# Nanobody variants against a Pleosporales cobalamin B12-binding domain-containing protein

The target is a cobalamin B12-binding domain-containing protein from Pleosporales.

Target sequence, possibly a single domain of the protein: MEQPRRGPFRLVTVNTAPERAKKVIGRMIEELDGHYKIDHVANCTKIDEVASTVREHQPEVLFSASMWTPEEVAKIHSIAKSERPVQHGPDAVVQYLLEVVPGLLDSIER

Starting nanobody (VHH), numbered sequentially along the chain: DVQLQASGGGSVQAGGSLRLSCVASQNIDEFLWMGWYRQVPGSQRERVALILGEYVFLAGSVEGRFTISRDNAKNSIYLQMNNLKPEDSAVYYCRAYRRESYWGQGTQVTVSS

Folding the sequences together gives this model.
């Protein structure tokens, strides 16, 4: 059974503009260095890529960019959940994203 | 040095909508991220929404009802609040981060049942 840790956390992004995703994510990773280690392991430009990418990389964290509609975001999250190992359940990737990254950003200041 | 001005609060009945604005004195591209927080007297300030480049994050309690956005040309971020509930009543603060945080003055949102 895996325990929560400060890293490394593997991050997958789902973003049609991968060059911008690298720059913003790179800066975020630098700001968190010393507190949490995040590895940006892949970006999906299409929803069709999400299943194989999550299966291959087994990320703890997944970001979907704002260009996706609510229906598309729901589909992305559903696909990512279905590709996680059974031990942790499908919600762990999405729940971890929603709880971990904003909390890490809040903690940088002190 | 950095100033953030939040506006757009007001009183509305449950089910109503409001749009908050936060205008920065500097180019918002200089910040790593910006966001909205809210506070009820006697409680801790809670995170409502963040925007990191083009990635957005919403607290679970407001997902599906609130939207955060940015407009670089106006040095602004926005919080569109739909289907407001009495529980959303609070002072709303905007926040911007670059090596340290900068906070705007709050704008009051009051939702009556």

All structures and binding outcomes described here are computed, and none is measured.

## 1. Leu52 to Asn

Swapping Leu52 to Asn in the binder's CDR2 is computed to be strongly unfavorable. In the starting design, which is the initial baseline, the leucine rests against Val24 and Met28 on a target helix. With asparagine, the nanobody cannot be placed on the target with confidence. The two side chains are similar in size, so the likely problem is a polar amide facing a nonpolar surface. Leu52 stays.

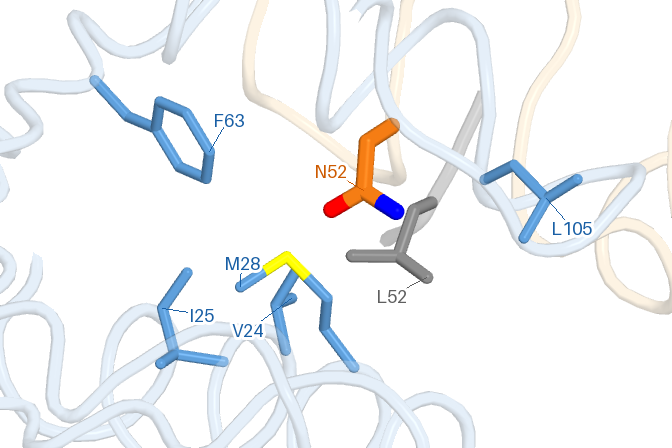
Leu52 to Asn near target Val24, Ile25, Met28, Phe63 and Leu105, with the old side chain in gray, the new one in orange and target residues in blue. Throughout, dashed lines are the polar contacts of just the one model drawn; a bond that most other predictions lack is treated as absent in the text.

## 2. Glu54 to Asp

With Glu54 to Asp in CDR2, the modelled interface improves. The glutamate hydrogen-bonds to target Asn15, and its backbone pairs with Ser66 in a target loop. Aspartate keeps the backbone bonds, but the Asn15 bond is absent from this model, and binder Tyr55 loses contact with target Ala21. These losses do not explain the gain, although a shorter, less flexible acid may be easier to accommodate. This variant becomes the baseline.

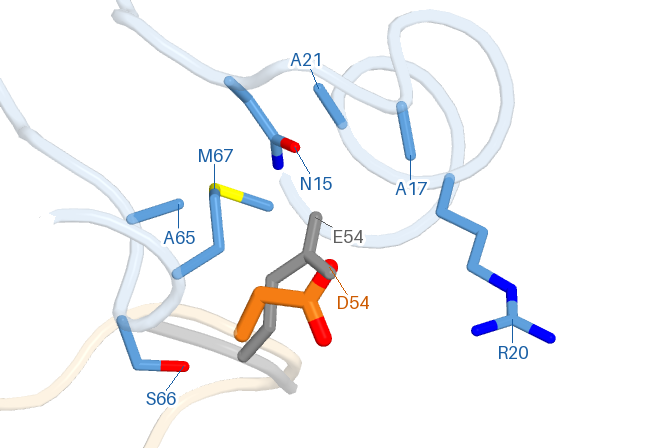
Glu54 to Asp beside target Asn15, Arg20, Ser66 and Met67.

## 3. Tyr97 to Asn

Tyr97 to Asn, in CDR3, gives a much poorer predicted binder. The tyrosine hydrogen-bonds to target Glu31 and lies against Glu31, Ile108 and Glu109, linking two separate stretches of the target chain. Asparagine makes no lasting contact. It can form hydrogen bonds, but probably lacks the reach and broad surface needed here. The baseline keeps Tyr97.

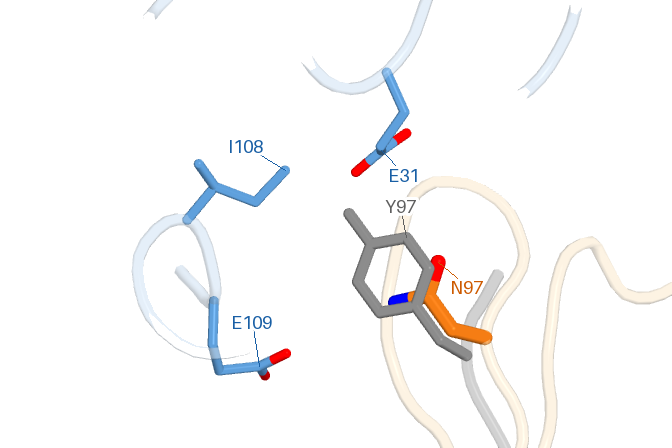
Tyr97 to Asn with target Glu31, Ile108 and Glu109.

## 4. Trp33 to Phe

The CDR1 swap Trp33 to Phe is predicted to be harmful. Both rings contact Leu105 on a target helix. Nearby, binder Arg95 gives up its salt bridge to target Asp106 and gains a hydrogen bond to the backbone of Leu105. The contacts offer no clear cause, but the larger indole may cover the leucine more completely. Trp33 is retained.

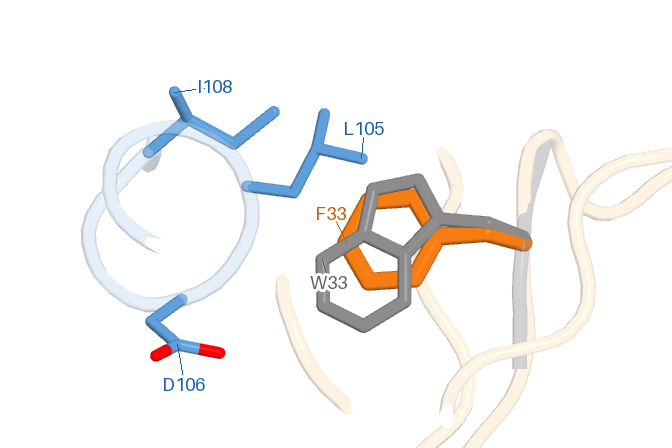
Trp33 to Phe near target Leu105, Asp106 and Ile108.

## 5. Tyr55 to Phe

Changing Tyr55 to Phe in CDR2 is computed to be favorable. The tyrosine sits among target Thr13, Ile25, Phe63, Ser64 and Ala65 and hydrogen-bonds to Asn15. Phenylalanine gives up that bond, keeps the other contacts and adds target Ala21 and Val24. Its neighbors also engage, with binder Asp54 now touching target Asn15 and Met67, and binder Val56 touching target Ser66.

Removing the hydroxyl plausibly lets the ring settle into a largely nonpolar pocket and brings the loop closer. Phe55 joins Asp54 in the baseline.

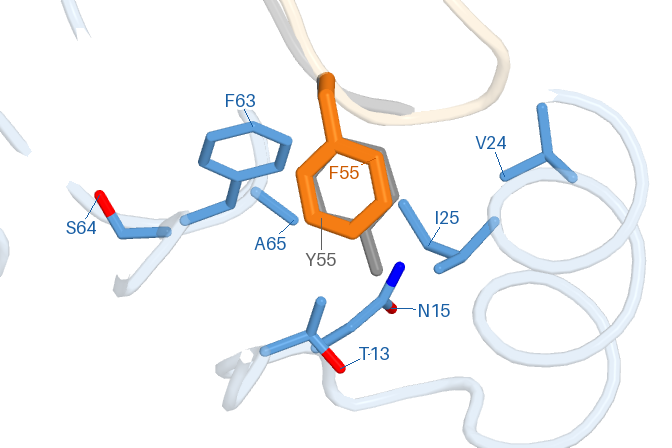
Tyr55 to Phe among target Thr13, Asn15, Val24, Ile25, Phe63, Ser64 and Ala65.

## 6. Arg95 to Asn

Arg95 to Asn, in CDR3, is predicted to be harmless, though it brings no gain. The arginine forms salt bridges with target Asp106 and Glu109, and also lies against Asp106 and hydrogen-bonds to its backbone. Asparagine holds no consistent contact. The pose shifts, separating binder Tyr37, Leu50 and Phe57 from target Asp106, Leu105 and Pro102, respectively.

The contacts do not show why so much can be lost without penalty. Salt bridges near solvent often contribute little net energy, which may apply here. The baseline is unchanged.

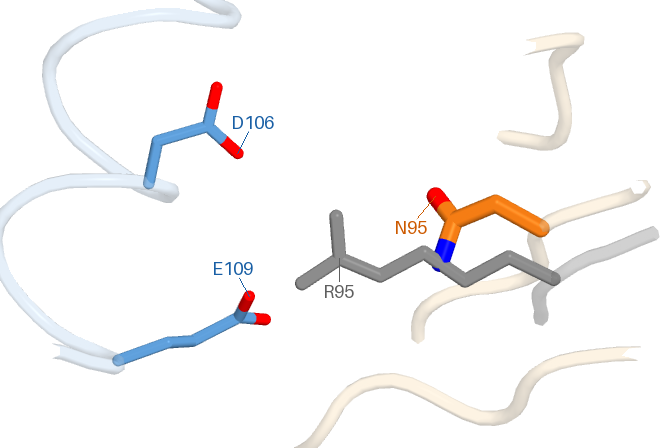
Arg95 to Asn opposite target Asp106 and Glu109.

## 7. Asp54 to Ser

The modelled interface deteriorates when the binder carries Asp54 to Ser. In the current baseline, the aspartate forms a salt bridge with target Arg20, hydrogen-bonds to Asn15 and rests against Asn15 and Met67. Serine preserves the Asn15 hydrogen bond and the backbone bonds to target Ser66, but loses the salt bridge and the packing. Binder Phe55 trades target Val24 for Asn15, and binder Val56 leaves Ser66. A short side chain thus seems insufficient without the negative charge. Asp54 stays.

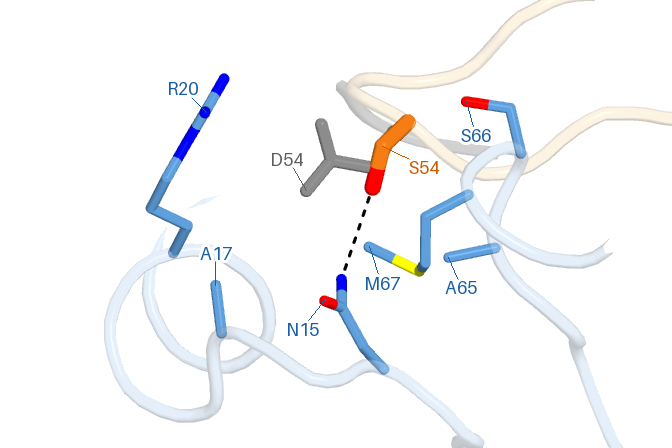
Asp54 to Ser with target Asn15, Arg20, Ser66 and Met67.

## 8. Val56 to His

Val56 to His, in CDR2, yields a better predicted binder. Valine and histidine both lie against target Ser66, and no new partner appears, so the contacts leave the improvement unexplained. The imidazole may simply suit a polar loop surface better than a branched hydrocarbon does. His56 is carried forward with Asp54 and Phe55 as the new baseline.

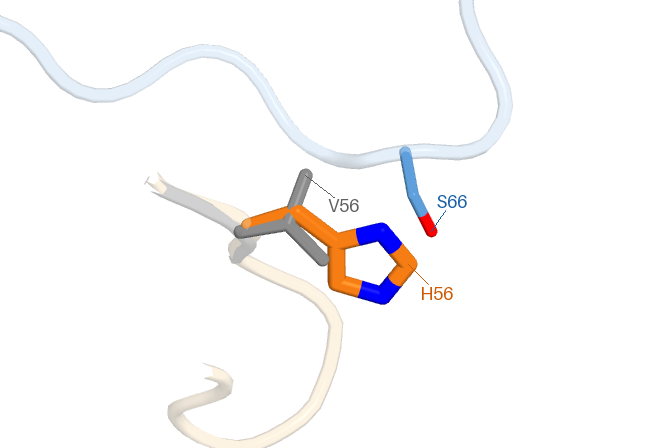
Val56 to His next to target Ser66.

## 9. Leu32 to Lys

In CDR1, Leu32 to Lys is predicted to be very harmful. The leucine lies across Arg27, Met28 and Glu31 on a target helix. Lysine finds no stable partner, even though Glu31 offers an opposite charge. The pose moves, and binder Tyr37, Asp54 and Tyr97 lose their packing against target Asp106, Met67 and Glu109, respectively. The site probably calls for nonpolar surface, and a positive charge near Arg27 may add to the cost. Leu32 remains.

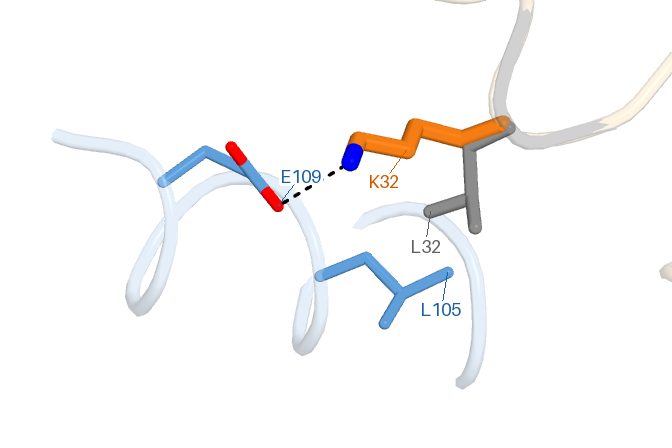
Leu32 to Lys, with the old binder laid onto the new pose and target Leu105 and Glu109 shown.

## 10. Phe57 to Ile

Replacing Phe57 with Ile in CDR2 is computed to be highly unfavorable. Isoleucine touches the same target residues as phenylalanine, Phe63 and Pro102, and the only other change is a new contact between binder Phe55 and target Asn15. The contacts therefore do not account for so large a drop. Flat aromatic rings generally fit well against proline and other aromatics, and a branched side chain may not reproduce that fit. The baseline keeps Phe57.

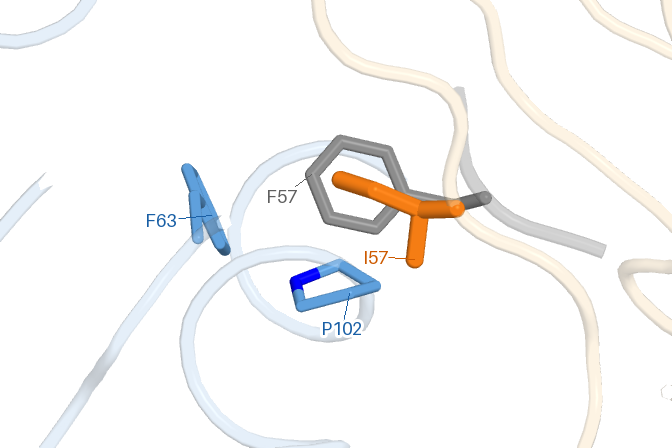
Phe57 to Ile against target Phe63 and Pro102.

## 11. Leu32 to Tyr

Leu32 to Tyr is computed to be about neutral. The tyrosine keeps the leucine's contacts with target Arg27 and Glu31 but not with Met28. Binder Trp33 gains contact with target Glu31 and a hydrogen bond to the backbone of target Leu105. Meanwhile, binder Phe55 exchanges target Val24 for Asn15, and binder Arg95 loses its salt bridges to target Asp106 and Glu109. The gains and losses appear to balance, with the ring perhaps supplying the nonpolar surface that leucine did. The swap is not carried forward.

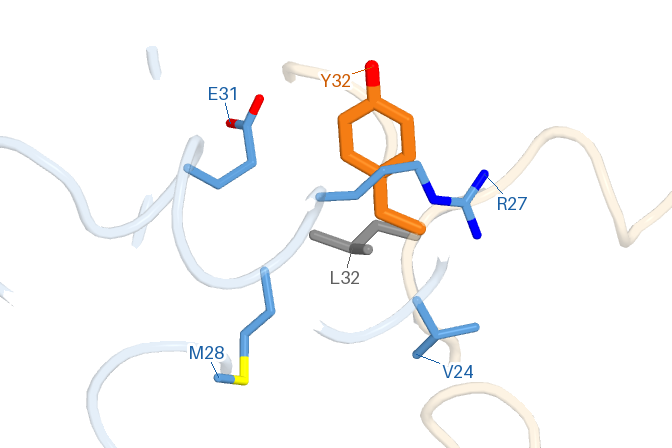
Leu32 to Tyr beside target Val24, Arg27, Met28 and Glu31.

## 12. Asp54 to Trp

With Asp54 to Trp, the modelled interface deteriorates sharply. The backbone bonds to target Ser66 survive, and the indole leans on target Arg20, but the salt bridge and the contacts with target Asn15 and Met67 disappear. Binder Phe55 also loses target Val24, and binder Tyr97 loses target Glu109. The penalty exceeds that for serine, suggesting that bulk and the lost Asn15 hydrogen bond add to the cost of removing the charge. Asp54 is kept.

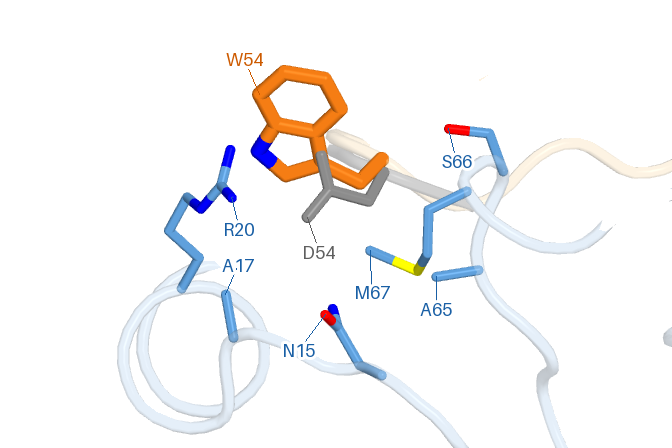
Asp54 to Trp near target Asn15, Arg20, Ser66 and Met67.

## 13. Leu52 to Gly

The Leu52 to Gly variant is a far poorer predicted binder. Glycine has no side chain to cover target Val24 and Met28, and no reliable complex emerges. Since this swap introduces no polar side chain, the result suggests that the leucine's packing is itself needed, although extra backbone flexibility could also contribute. The baseline stands.

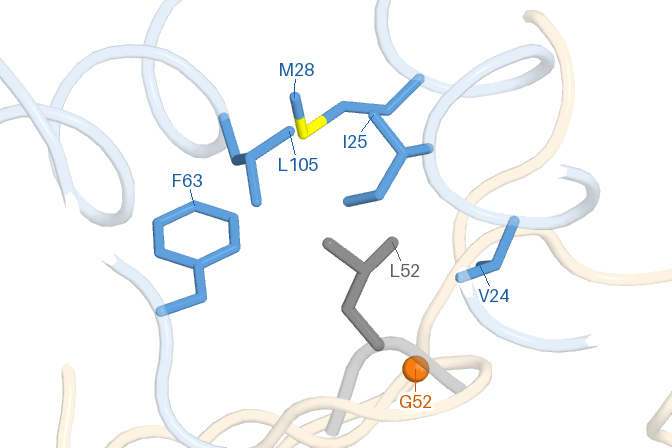
Leu52 to Gly, with the variant laid onto the earlier design's pose near target Val24, Ile25, Met28, Phe63 and Leu105.

## 14. Glu30 to Ile

Exchanging Glu30 for Ile in CDR1 leaves the modelled interface essentially unchanged in quality. This position hydrogen-bonds to target Arg27 through its backbone, and isoleucine does so just as glutamate does. Neither side chain contacts the target, which probably explains why an acid can give way to a hydrocarbon. With no gain, Glu30 stays.

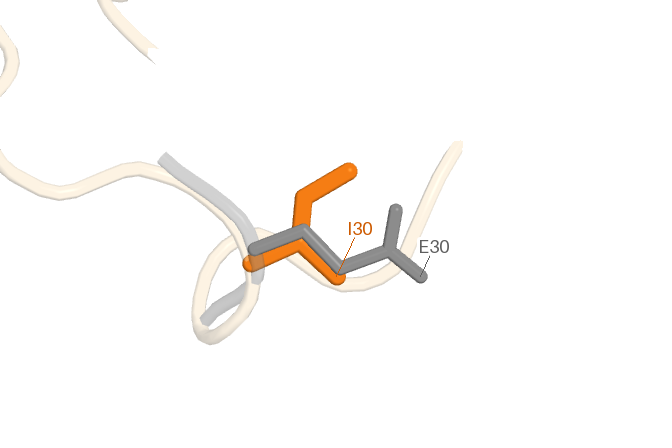
Glu30 to Ile, with no target residue close enough to be drawn.

## 15. Leu52 to Gln

Leu52 to Gln is predicted to be severely harmful. In place of the leucine's contacts with target Val24 and Met28, the model again offers no dependable binding arrangement. Glutamine is longer than asparagine, yet the extra reach does not help. Together with the asparagine and glycine variants, this points to a need for nonpolar bulk. Leu52 is retained.

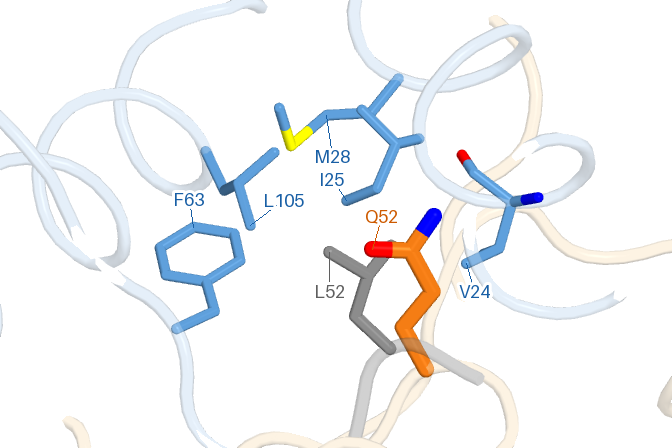
Leu52 to Gln, with the variant laid onto the earlier design's pose beside target Val24, Ile25, Met28, Phe63 and Leu105.

## 16. Tyr97 to Leu

For Tyr97 to Leu, the computed effect is strongly unfavorable. Leucine only grazes target Leu105, giving up the tyrosine's hydrogen bond to target Glu31 and its packing against Glu31, Ile108 and Glu109. Binder Ser101 loses its backbone hydrogen bond to Glu109, and binder Phe55 parts from target Val24. Neither a small amide nor an aliphatic side chain substitutes for tyrosine, although these variants do not separate the roles of ring and hydroxyl. The baseline keeps Tyr97.

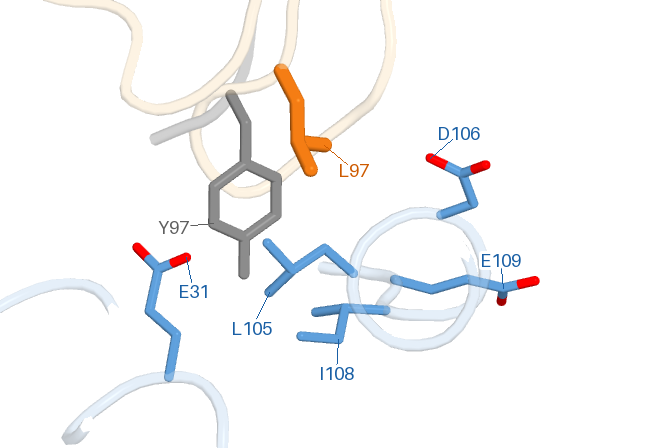
Tyr97 to Leu among target Glu31, Leu105, Asp106, Ile108 and Glu109.

## 17. Leu32 to His

Leu32 to His makes a much poorer predicted binder. Histidine keeps contact with target Arg27 and Glu31 and adds a hydrogen bond to Glu31, but it misses Met28, and binder Phe55 loses target Val24. Tyrosine loses those same contacts without penalty, so they cannot be the whole explanation. A reading that fits lysine, tyrosine and histidine alike is that this position needs ample nonpolar surface, which an added hydrogen bond does not replace. Leu32 stays.

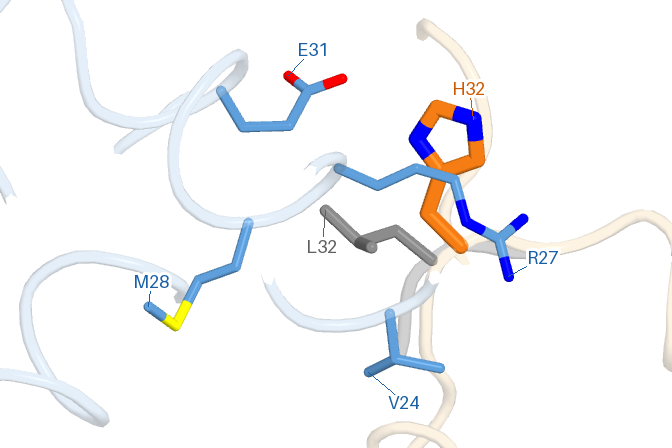
Leu32 to His with target Val24, Arg27, Met28 and Glu31.

## 18. Asp54 to Tyr

Swapping Asp54 to Tyr causes the modelled interface to deteriorate greatly. Like tryptophan, tyrosine rests on target Arg20 and keeps the backbone bonds to target Ser66, while losing the salt bridge and the contacts with target Asn15 and Met67. Binder Phe55 again loses target Val24. A large ring against the arginine appears to be a poor substitute for a compact acid. The baseline is unchanged.

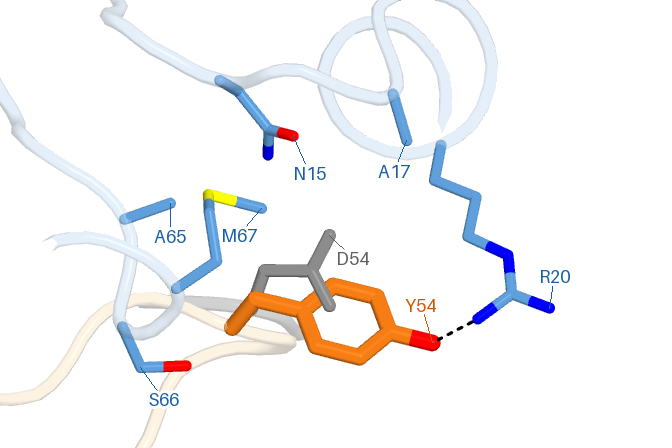
Asp54 to Tyr beside target Asn15, Arg20, Ser66 and Met67.

## Final design and what the predictions favor

The best design overall is variant 8, which carries Glu54 to Asp, Tyr55 to Phe and Val56 to His, all in CDR2. It is a far better predicted binder than the starting nanobody, and its interface is modelled with confidence.

Final sequence: DVQLQASGGGSVQAGGSLRLSCVASQNIDEFLWMGWYRQVPGSQRERVALILGDFHFLAGSVEGRFTISRDNAKNSIYLQMNNLKPEDSAVYYCRAYRRESYWGQGTQVTVSS

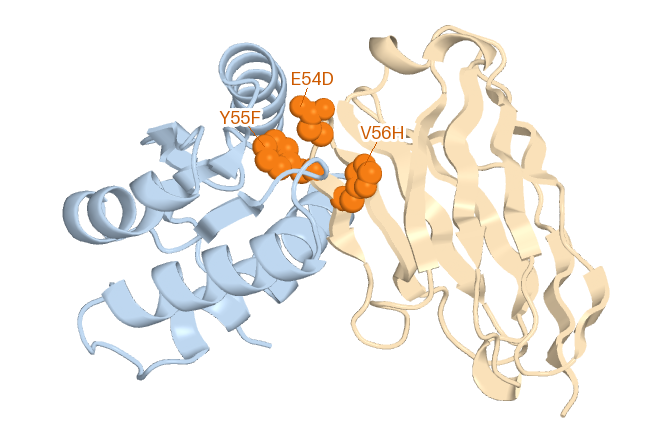
The whole final complex, with the target in pale blue, the binder in pale orange and the side chains that differ from the start as orange spheres.

The predictions favor a binder that covers the target's nonpolar surface with well-matched side chains, mainly from CDR2. Binder position 52 calls for nonpolar bulk, supplied by leucine, against target Val24 and Met28. Position 55 prefers phenylalanine to tyrosine in the pocket lined by target Val24, Ile25 and Phe63, and position 57 prefers phenylalanine to isoleucine against target Phe63 and Pro102. Alongside these, a short acid at position 54 suits target Arg20 and Asn15, and histidine at position 56 is favored over valine beside target Ser66.

Outside CDR2, the models favor leucine or tyrosine at binder position 32 against the helix bearing target Arg27 and Glu31, tryptophan at 33 over target Leu105, and tyrosine at 97 between target Glu31, Ile108 and Glu109. Binder positions 30 and 95 each tolerate the swap tried. The contacts of binder Tyr37, Arg47, Leu50 and Ser101 with the target stretch from Pro102 to Glu109 are not tested directly.

The predictions argue against polar amides or glycine at binder position 52, lysine or histidine at 32, serine and especially large rings at 54, and smaller replacements for the aromatics at 33, 57 and 97.